# Nanobody recognition of a bacterial amidase domain

The target was a bacterial N-acetylmuramoyl-L-alanine amidase domain-containing protein: MIYQAGKYPVLEAILHTSATPGDWWRGKSGEDVLKAFWDWHVNDNGWRKVGYHRVVMPDGEVLHDQRYLRSLYEVGAHVAERNRGTVGICMVPVKTVDRMGEFSDFYTMAQKMAVREYLKDLKGLTDLKWVTGHNDYANKLCPGFKVKTGDWL

The starting binder was a nanobody of 125 residues: EVQLVESGGRLVRTGGSLRLSCAASGYTDRGYAMGWFRQAPGKEREVVAAITYTGRRTWYADSVKGRFTISRDNAKNTVYLQMNSLKPEDTAVYYCARRDPEGAGLNAPADYDYWGQGTQVTVSS

Everything said here about structures and binding was computed rather than measured. Residues are numbered sequentially along each chain, not by an antibody scheme.

The site included a target helix bearing acidic Asp39 and Asp44 beside the rings of Trp40 and His41, followed by a loop carrying Trp47. The binder's CDR2 loop met the acids, CDR1 lay against Trp47, and CDR3 reached from the rings to target His134 and Lys140. Each mutant was compared with the template, meaning the best design up to that point.

## R30I+T52V

With R30I+T52V in place, the binder was predicted to underperform the template. Binder Arg30 had rested against target Trp47 and Ala77, and binder Thr52 against target Asp44. The mutations removed a charge and a hydroxyl, but the mutant could not be placed reliably, and neither could be blamed alone.

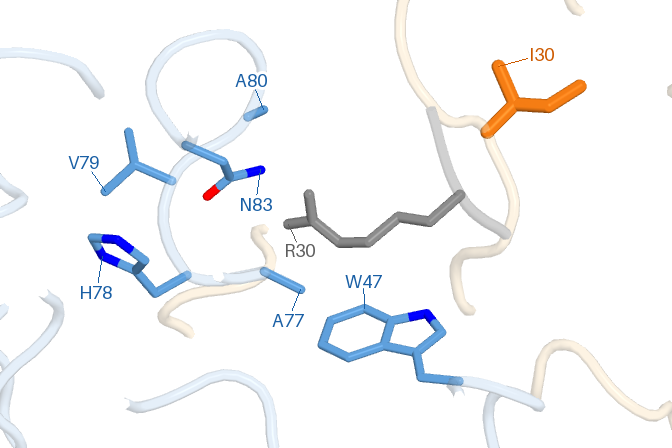
R30I overlaid on the template's pose, with the old side chain gray, the new one orange and target residues, including Trp47 and Ala77, blue. Each close-up shows one of several predicted models, with close polar atoms joined by dashes; only those that persist from model to model count as bonds in the text.

## R57Q

The prediction for R57Q was that binding would be compromised. Binder Arg57 had formed a salt bridge with target Asp44. No dependable pose emerged, but glutamine is polar and neutral, so the missing charge was a plausible cause.

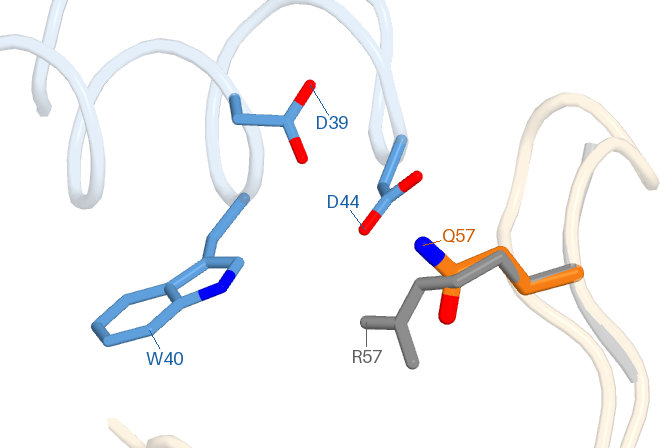
R57Q overlaid on the template's pose, near target Asp39, Trp40 and Asp44.

## P101I+A104P

Modelled binding of P101I+A104P showed a gain over the template. Binder Pro101 had touched target Trp47 and made a backbone hydrogen bond to His41, whereas Ile101 nestled among target His41, Trp47, Tyr52 and His78. Binder Pro104 kept alanine's contact with target Trp40 and added Thr20, while binder Asp113 gained a salt bridge to target Lys140. Fuller nonpolar packing against the rings may have helped. Both mutations were carried forward.

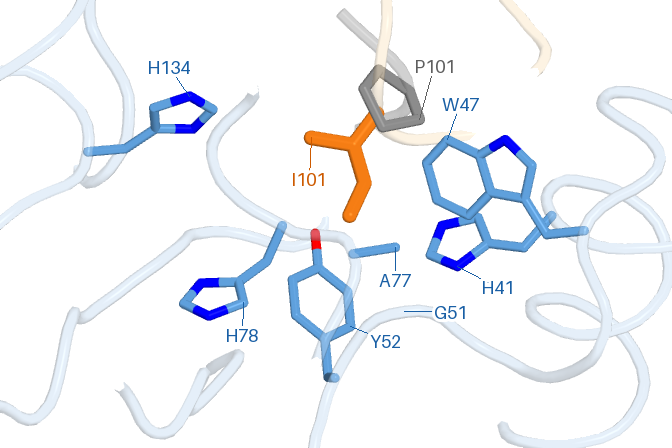
P101I among target His41, Trp47, Tyr52 and His78.

## Y53K

For Y53K, the predicted outcome was a large loss of affinity. Binder Tyr53 had lain against target Asn45, its backbone hydrogen-bonded to that of Asp44. The mutant's placement was uncertain, leaving the cause unclear, but nearby acids apparently did not make a positive charge useful here.

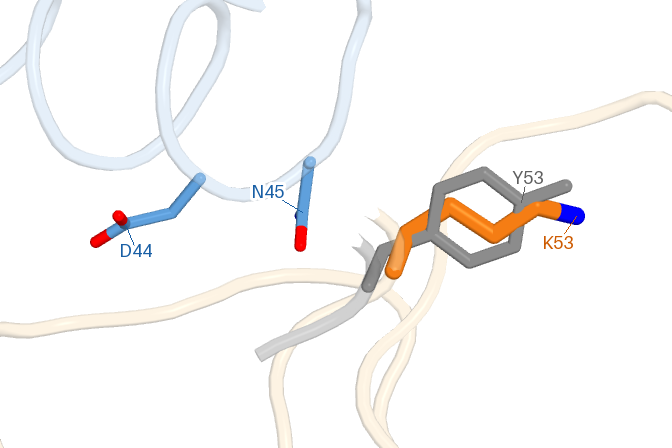
Y53K beside target Asp44 and Asn45.

## Y53S+D111P

Carrying Y53S+D111P, the binder was predicted to fall far short of the template. Serine removed the ring that had met target Asn45, while binder Asp111 had only grazed target Ala19 and Lys140. Proline might have distorted CDR3, but no reliable pose was found and the two effects could not be separated.

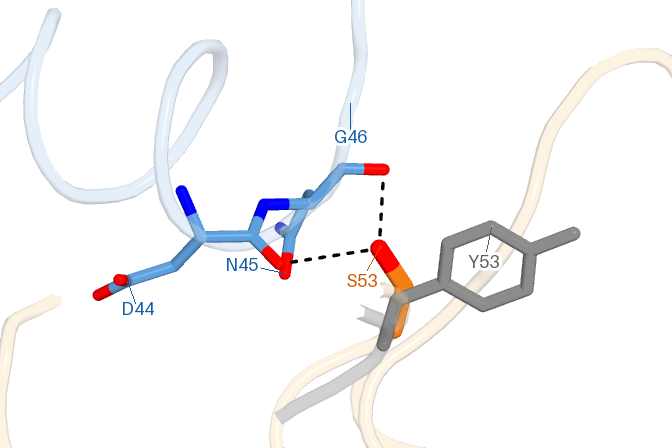
Y53S beside target Asp44, Asn45 and Gly46.

## R30A+P104Q

R30A+P104Q was expected to compromise binding severely. Binder Arg30 had hydrogen-bonded to the backbone of target Gly76 and touched Ala77, although it lay near the like charge of target Arg70. Binder Pro104 had rested on target Thr20 and Trp40. Shortening the first residue or making the second polar could have cost these contacts, though the mutant's pose remained unresolved.

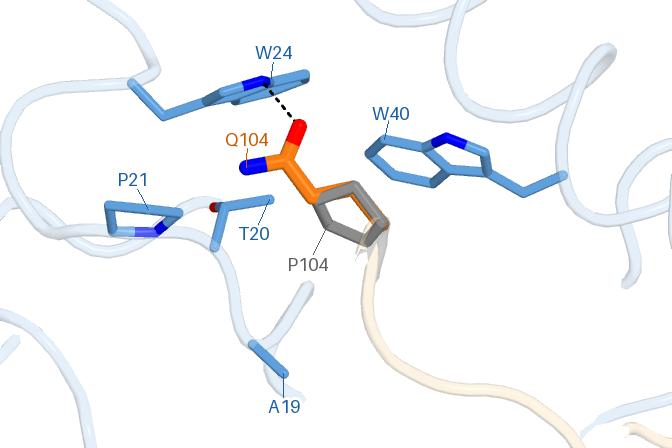
P104Q near target Thr20, Trp24 and Trp40.

## Y27F+G103A

Computed binding of Y27F+G103A showed a loss relative to the template. Binder Tyr27 had touched target Ala80 and hydrogen-bonded to Asn83; phenylalanine, lacking the hydroxyl, held no lasting contact. Binder Ala103 touched target Ala19 but lacked glycine's backbone hydrogen bond to Ser18. Binder Asp113 also ceded its salt bridge with target Lys140 to binder Asp100. Either mutation could have been responsible.

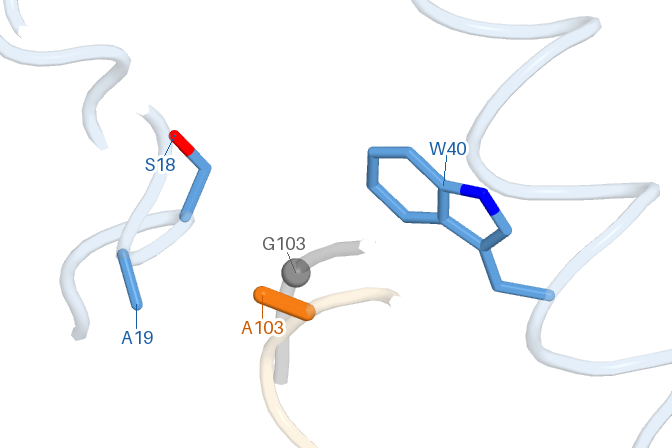
G103A near target Ser18, Ala19 and Trp40.

## R56Y

The predicted result of R56Y was a steep drop in affinity. Binder Arg56 had formed salt bridges with both Asp39 and Asp44 of the target and leaned on Asn43. The mutant had no trustworthy pose, but a neutral ring cannot replace those ion pairs, which probably explained the drop.

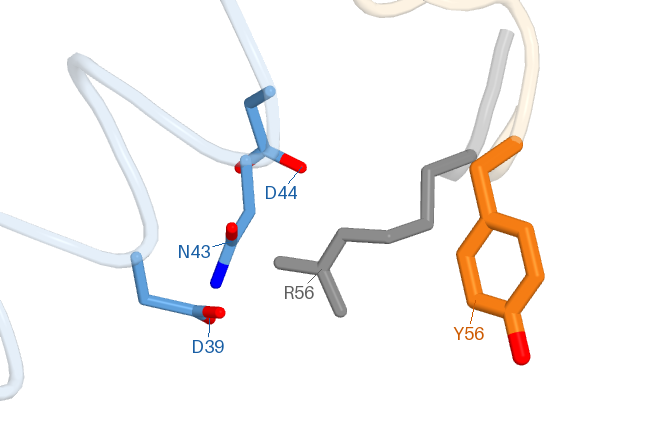
R56Y overlaid on the template's pose, near target Asp39, Asn43 and Asp44.

## T52Y

With T52Y, the binder underperformed the template in the predictions. The tyrosine kept threonine's contact with target Asp44 and reached Trp40, while binder Tyr53 and Thr54 gained contacts with target Asn45. These additions did not explain the loss, a reminder that more contact need not mean a better fit.

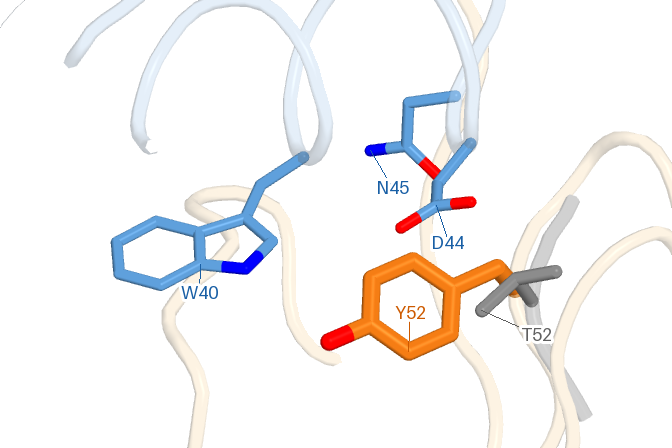
T52Y near target Trp40, Asp44 and Asn45.

## Y53G

The models indicated that Y53G would improve binding. Binder Gly53 kept the backbone hydrogen bond to target Asp44 and replaced tyrosine's packing against Asn45 with another backbone hydrogen bond. Binder Thr52 gained a bond to the backbone of target Asp44, and binder Arg30 and Tyr32 settled against target Trp47, although binder Glu102 lost its salt bridge to target Lys140. Glycine's small size and backbone freedom may have allowed a closer fit than tyrosine, lysine or serine. This mutant became the template.

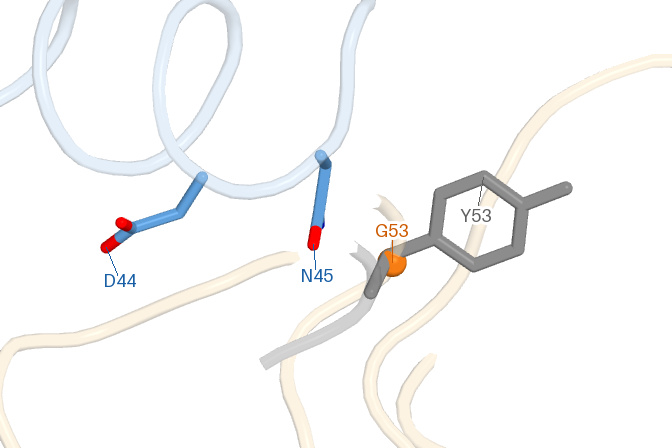
Y53G beside target Asp44 and Asn45.

## E102L+Y114R

When binding was modelled for E102L+Y114R, the result was a loss. Binder Glu102 had lain against target Trp40, His41 and Asn45, whereas leucine met His41, Trp47, Tyr52 and His78. Binder Arg114 formed a salt bridge with target Glu81, which tyrosine had only brushed, but binder Val2 and Tyr27 lost their contacts with that acid. The new interactions may have displaced more useful ones; neither mutation was tested alone.

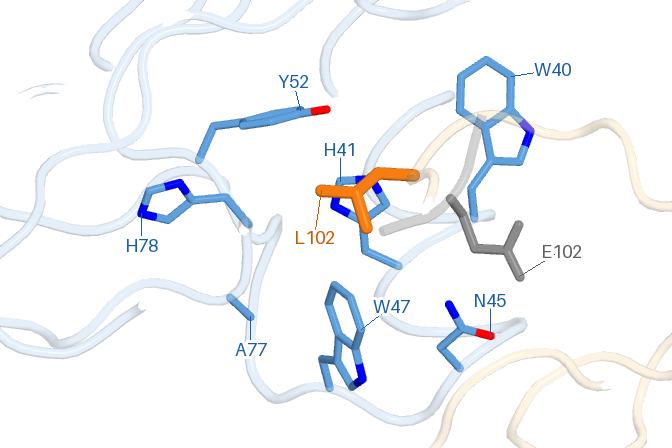
E102L among target Trp40, His41, Trp47, Tyr52 and His78.

## G103L

For G103L, the computed outcome was reduced affinity. Binder Gly103 had by now only skimmed target Ser18 and Trp40. Leucine reached target Ala19, but binder Tyr27 and Arg30 parted from target Ala80 and Ala77, respectively. A side chain here may have shifted the binder, consistent with the earlier mutant containing Ala103.

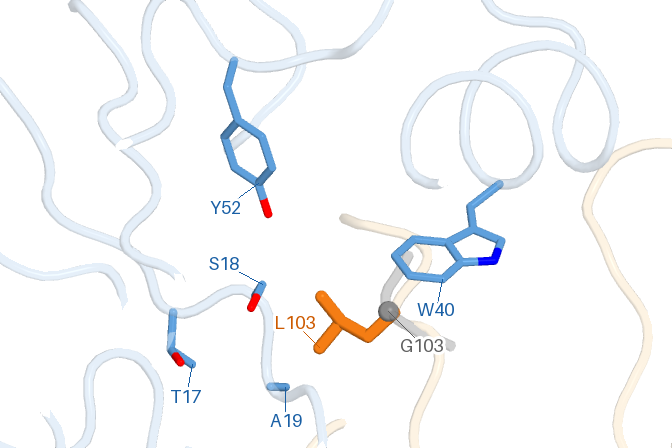
G103L near target Ser18, Ala19 and Trp40.

## E102P

With E102P in place, the binder was predicted to outperform the template. Proline gave up glutamate's backbone hydrogen bond to target His41 but fitted against Trp40, His41 and Trp47, and binder Ile101 gained contact with target His134. A compact, uncharged residue probably suited this aromatic surface better than a carboxylate, which is costly to remove from water. The mutation was retained.

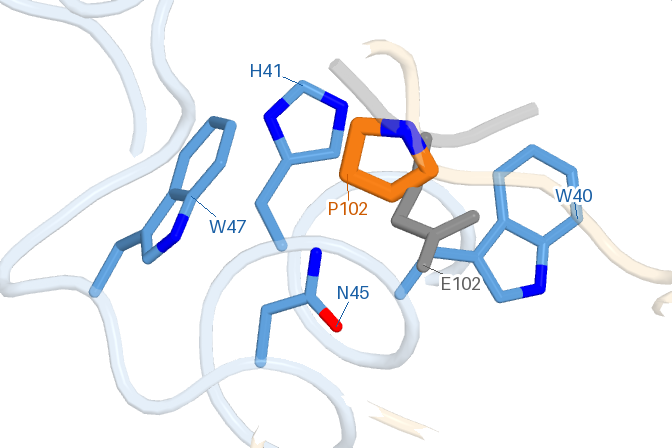
E102P among target Trp40, His41, Asn45 and Trp47.

## P102D

Binding was expected to suffer if P102D were made. Binder Asp102 exchanged proline's packing against the rings for hydrogen bonds to target His41 and Asn45, and binder Ile101 lost target His134. As with glutamate, polar bonding seemed not to repay the cost of placing an acid here.

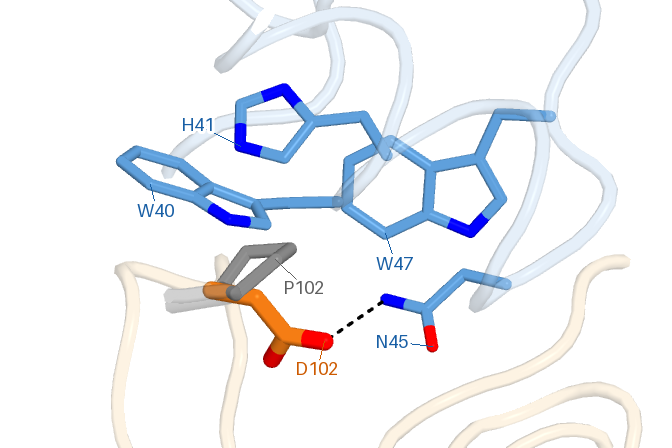
P102D among target Trp40, His41, Asn45 and Trp47.

## P102V

Modelled binding of P102V was roughly level with the template. Valine kept contact with target Trp40 and met Asn45 instead of His41 and Trp47, which were taken up by binder Ile101 and Asp100, respectively. Compact nonpolar character thus seemed to matter more than the proline ring itself. The template kept Pro102.

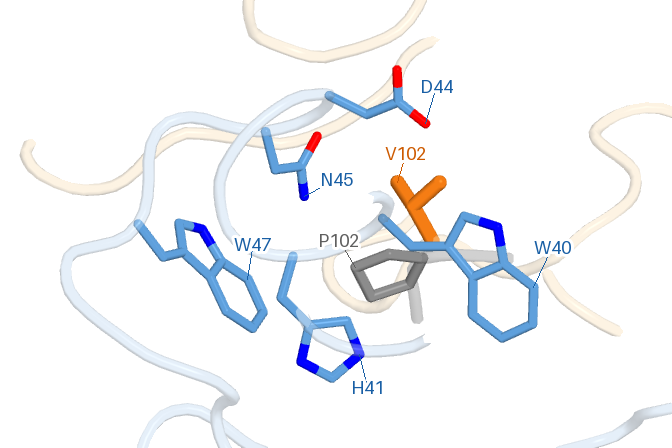
P102V near target Trp40, His41, Asn45 and Trp47.

## P104A

For P104A, the prediction was essentially unchanged affinity. Alanine lay against target Trp40 as proline had, and the template kept Pro104. This reversion suggested that Ile101 had supplied most of the earlier gain from P101I+A104P, although the surrounding sequence had since changed.

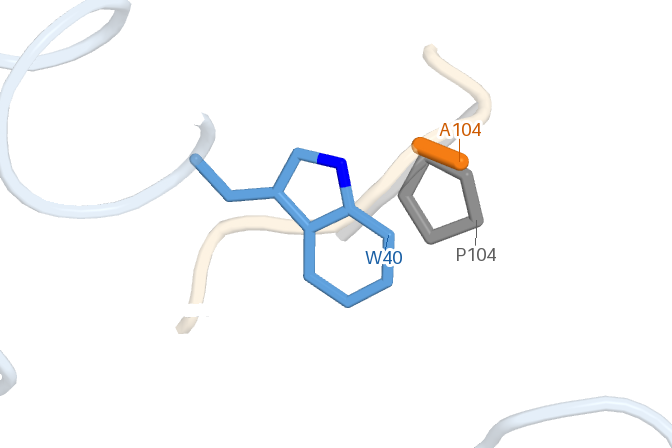
P104A beside target Trp40.

## The resulting design and the target's preferences

The best design carried Y53G+P101I+E102P+A104P and ranked far above the start, with a confidently predicted interface.

Its sequence was: EVQLVESGGRLVRTGGSLRLSCAASGYTDRGYAMGWFRQAPGKEREVVAAITGTGRRTWYADSVKGRFTISRDNAKNTVYLQMNSLKPEDTAVYYCARRDIPGPGLNAPADYDYWGQGTQVTVSS

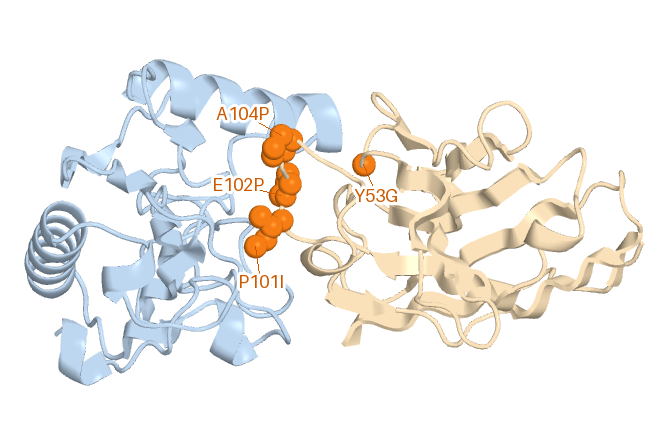
The whole final complex, with the target pale blue, the binder pale orange and side chains that differ from the start as orange spheres.

In the binder's CDR2, the predictions favored Arg56 facing target Asp39 and Asp44, with Arg57 also pairing with Asp44. Beside them, small residues at binder Thr52, Gly53 and Thr54 hydrogen-bonded to the target backbone. In CDR3, they favored nonpolar side chains against the target's rings: isoleucine at 101, proline or valine at 102, and proline or alanine at 104, with glycine kept at 103. Binder Arg30, Gly31 and Tyr32 held target Trp47, while binder Tyr27 and Asp113 met target Glu81 and Lys140, respectively.

The predictions argued against neutralizing either CDR2 arginine, adding bulk at binder positions 52 or 103, or placing lysine at 53 or an acid at 102. Overall, they favored positive charge paired directly with the target's acids, a close backbone fit alongside, and compact nonpolar residues on its aromatic surface.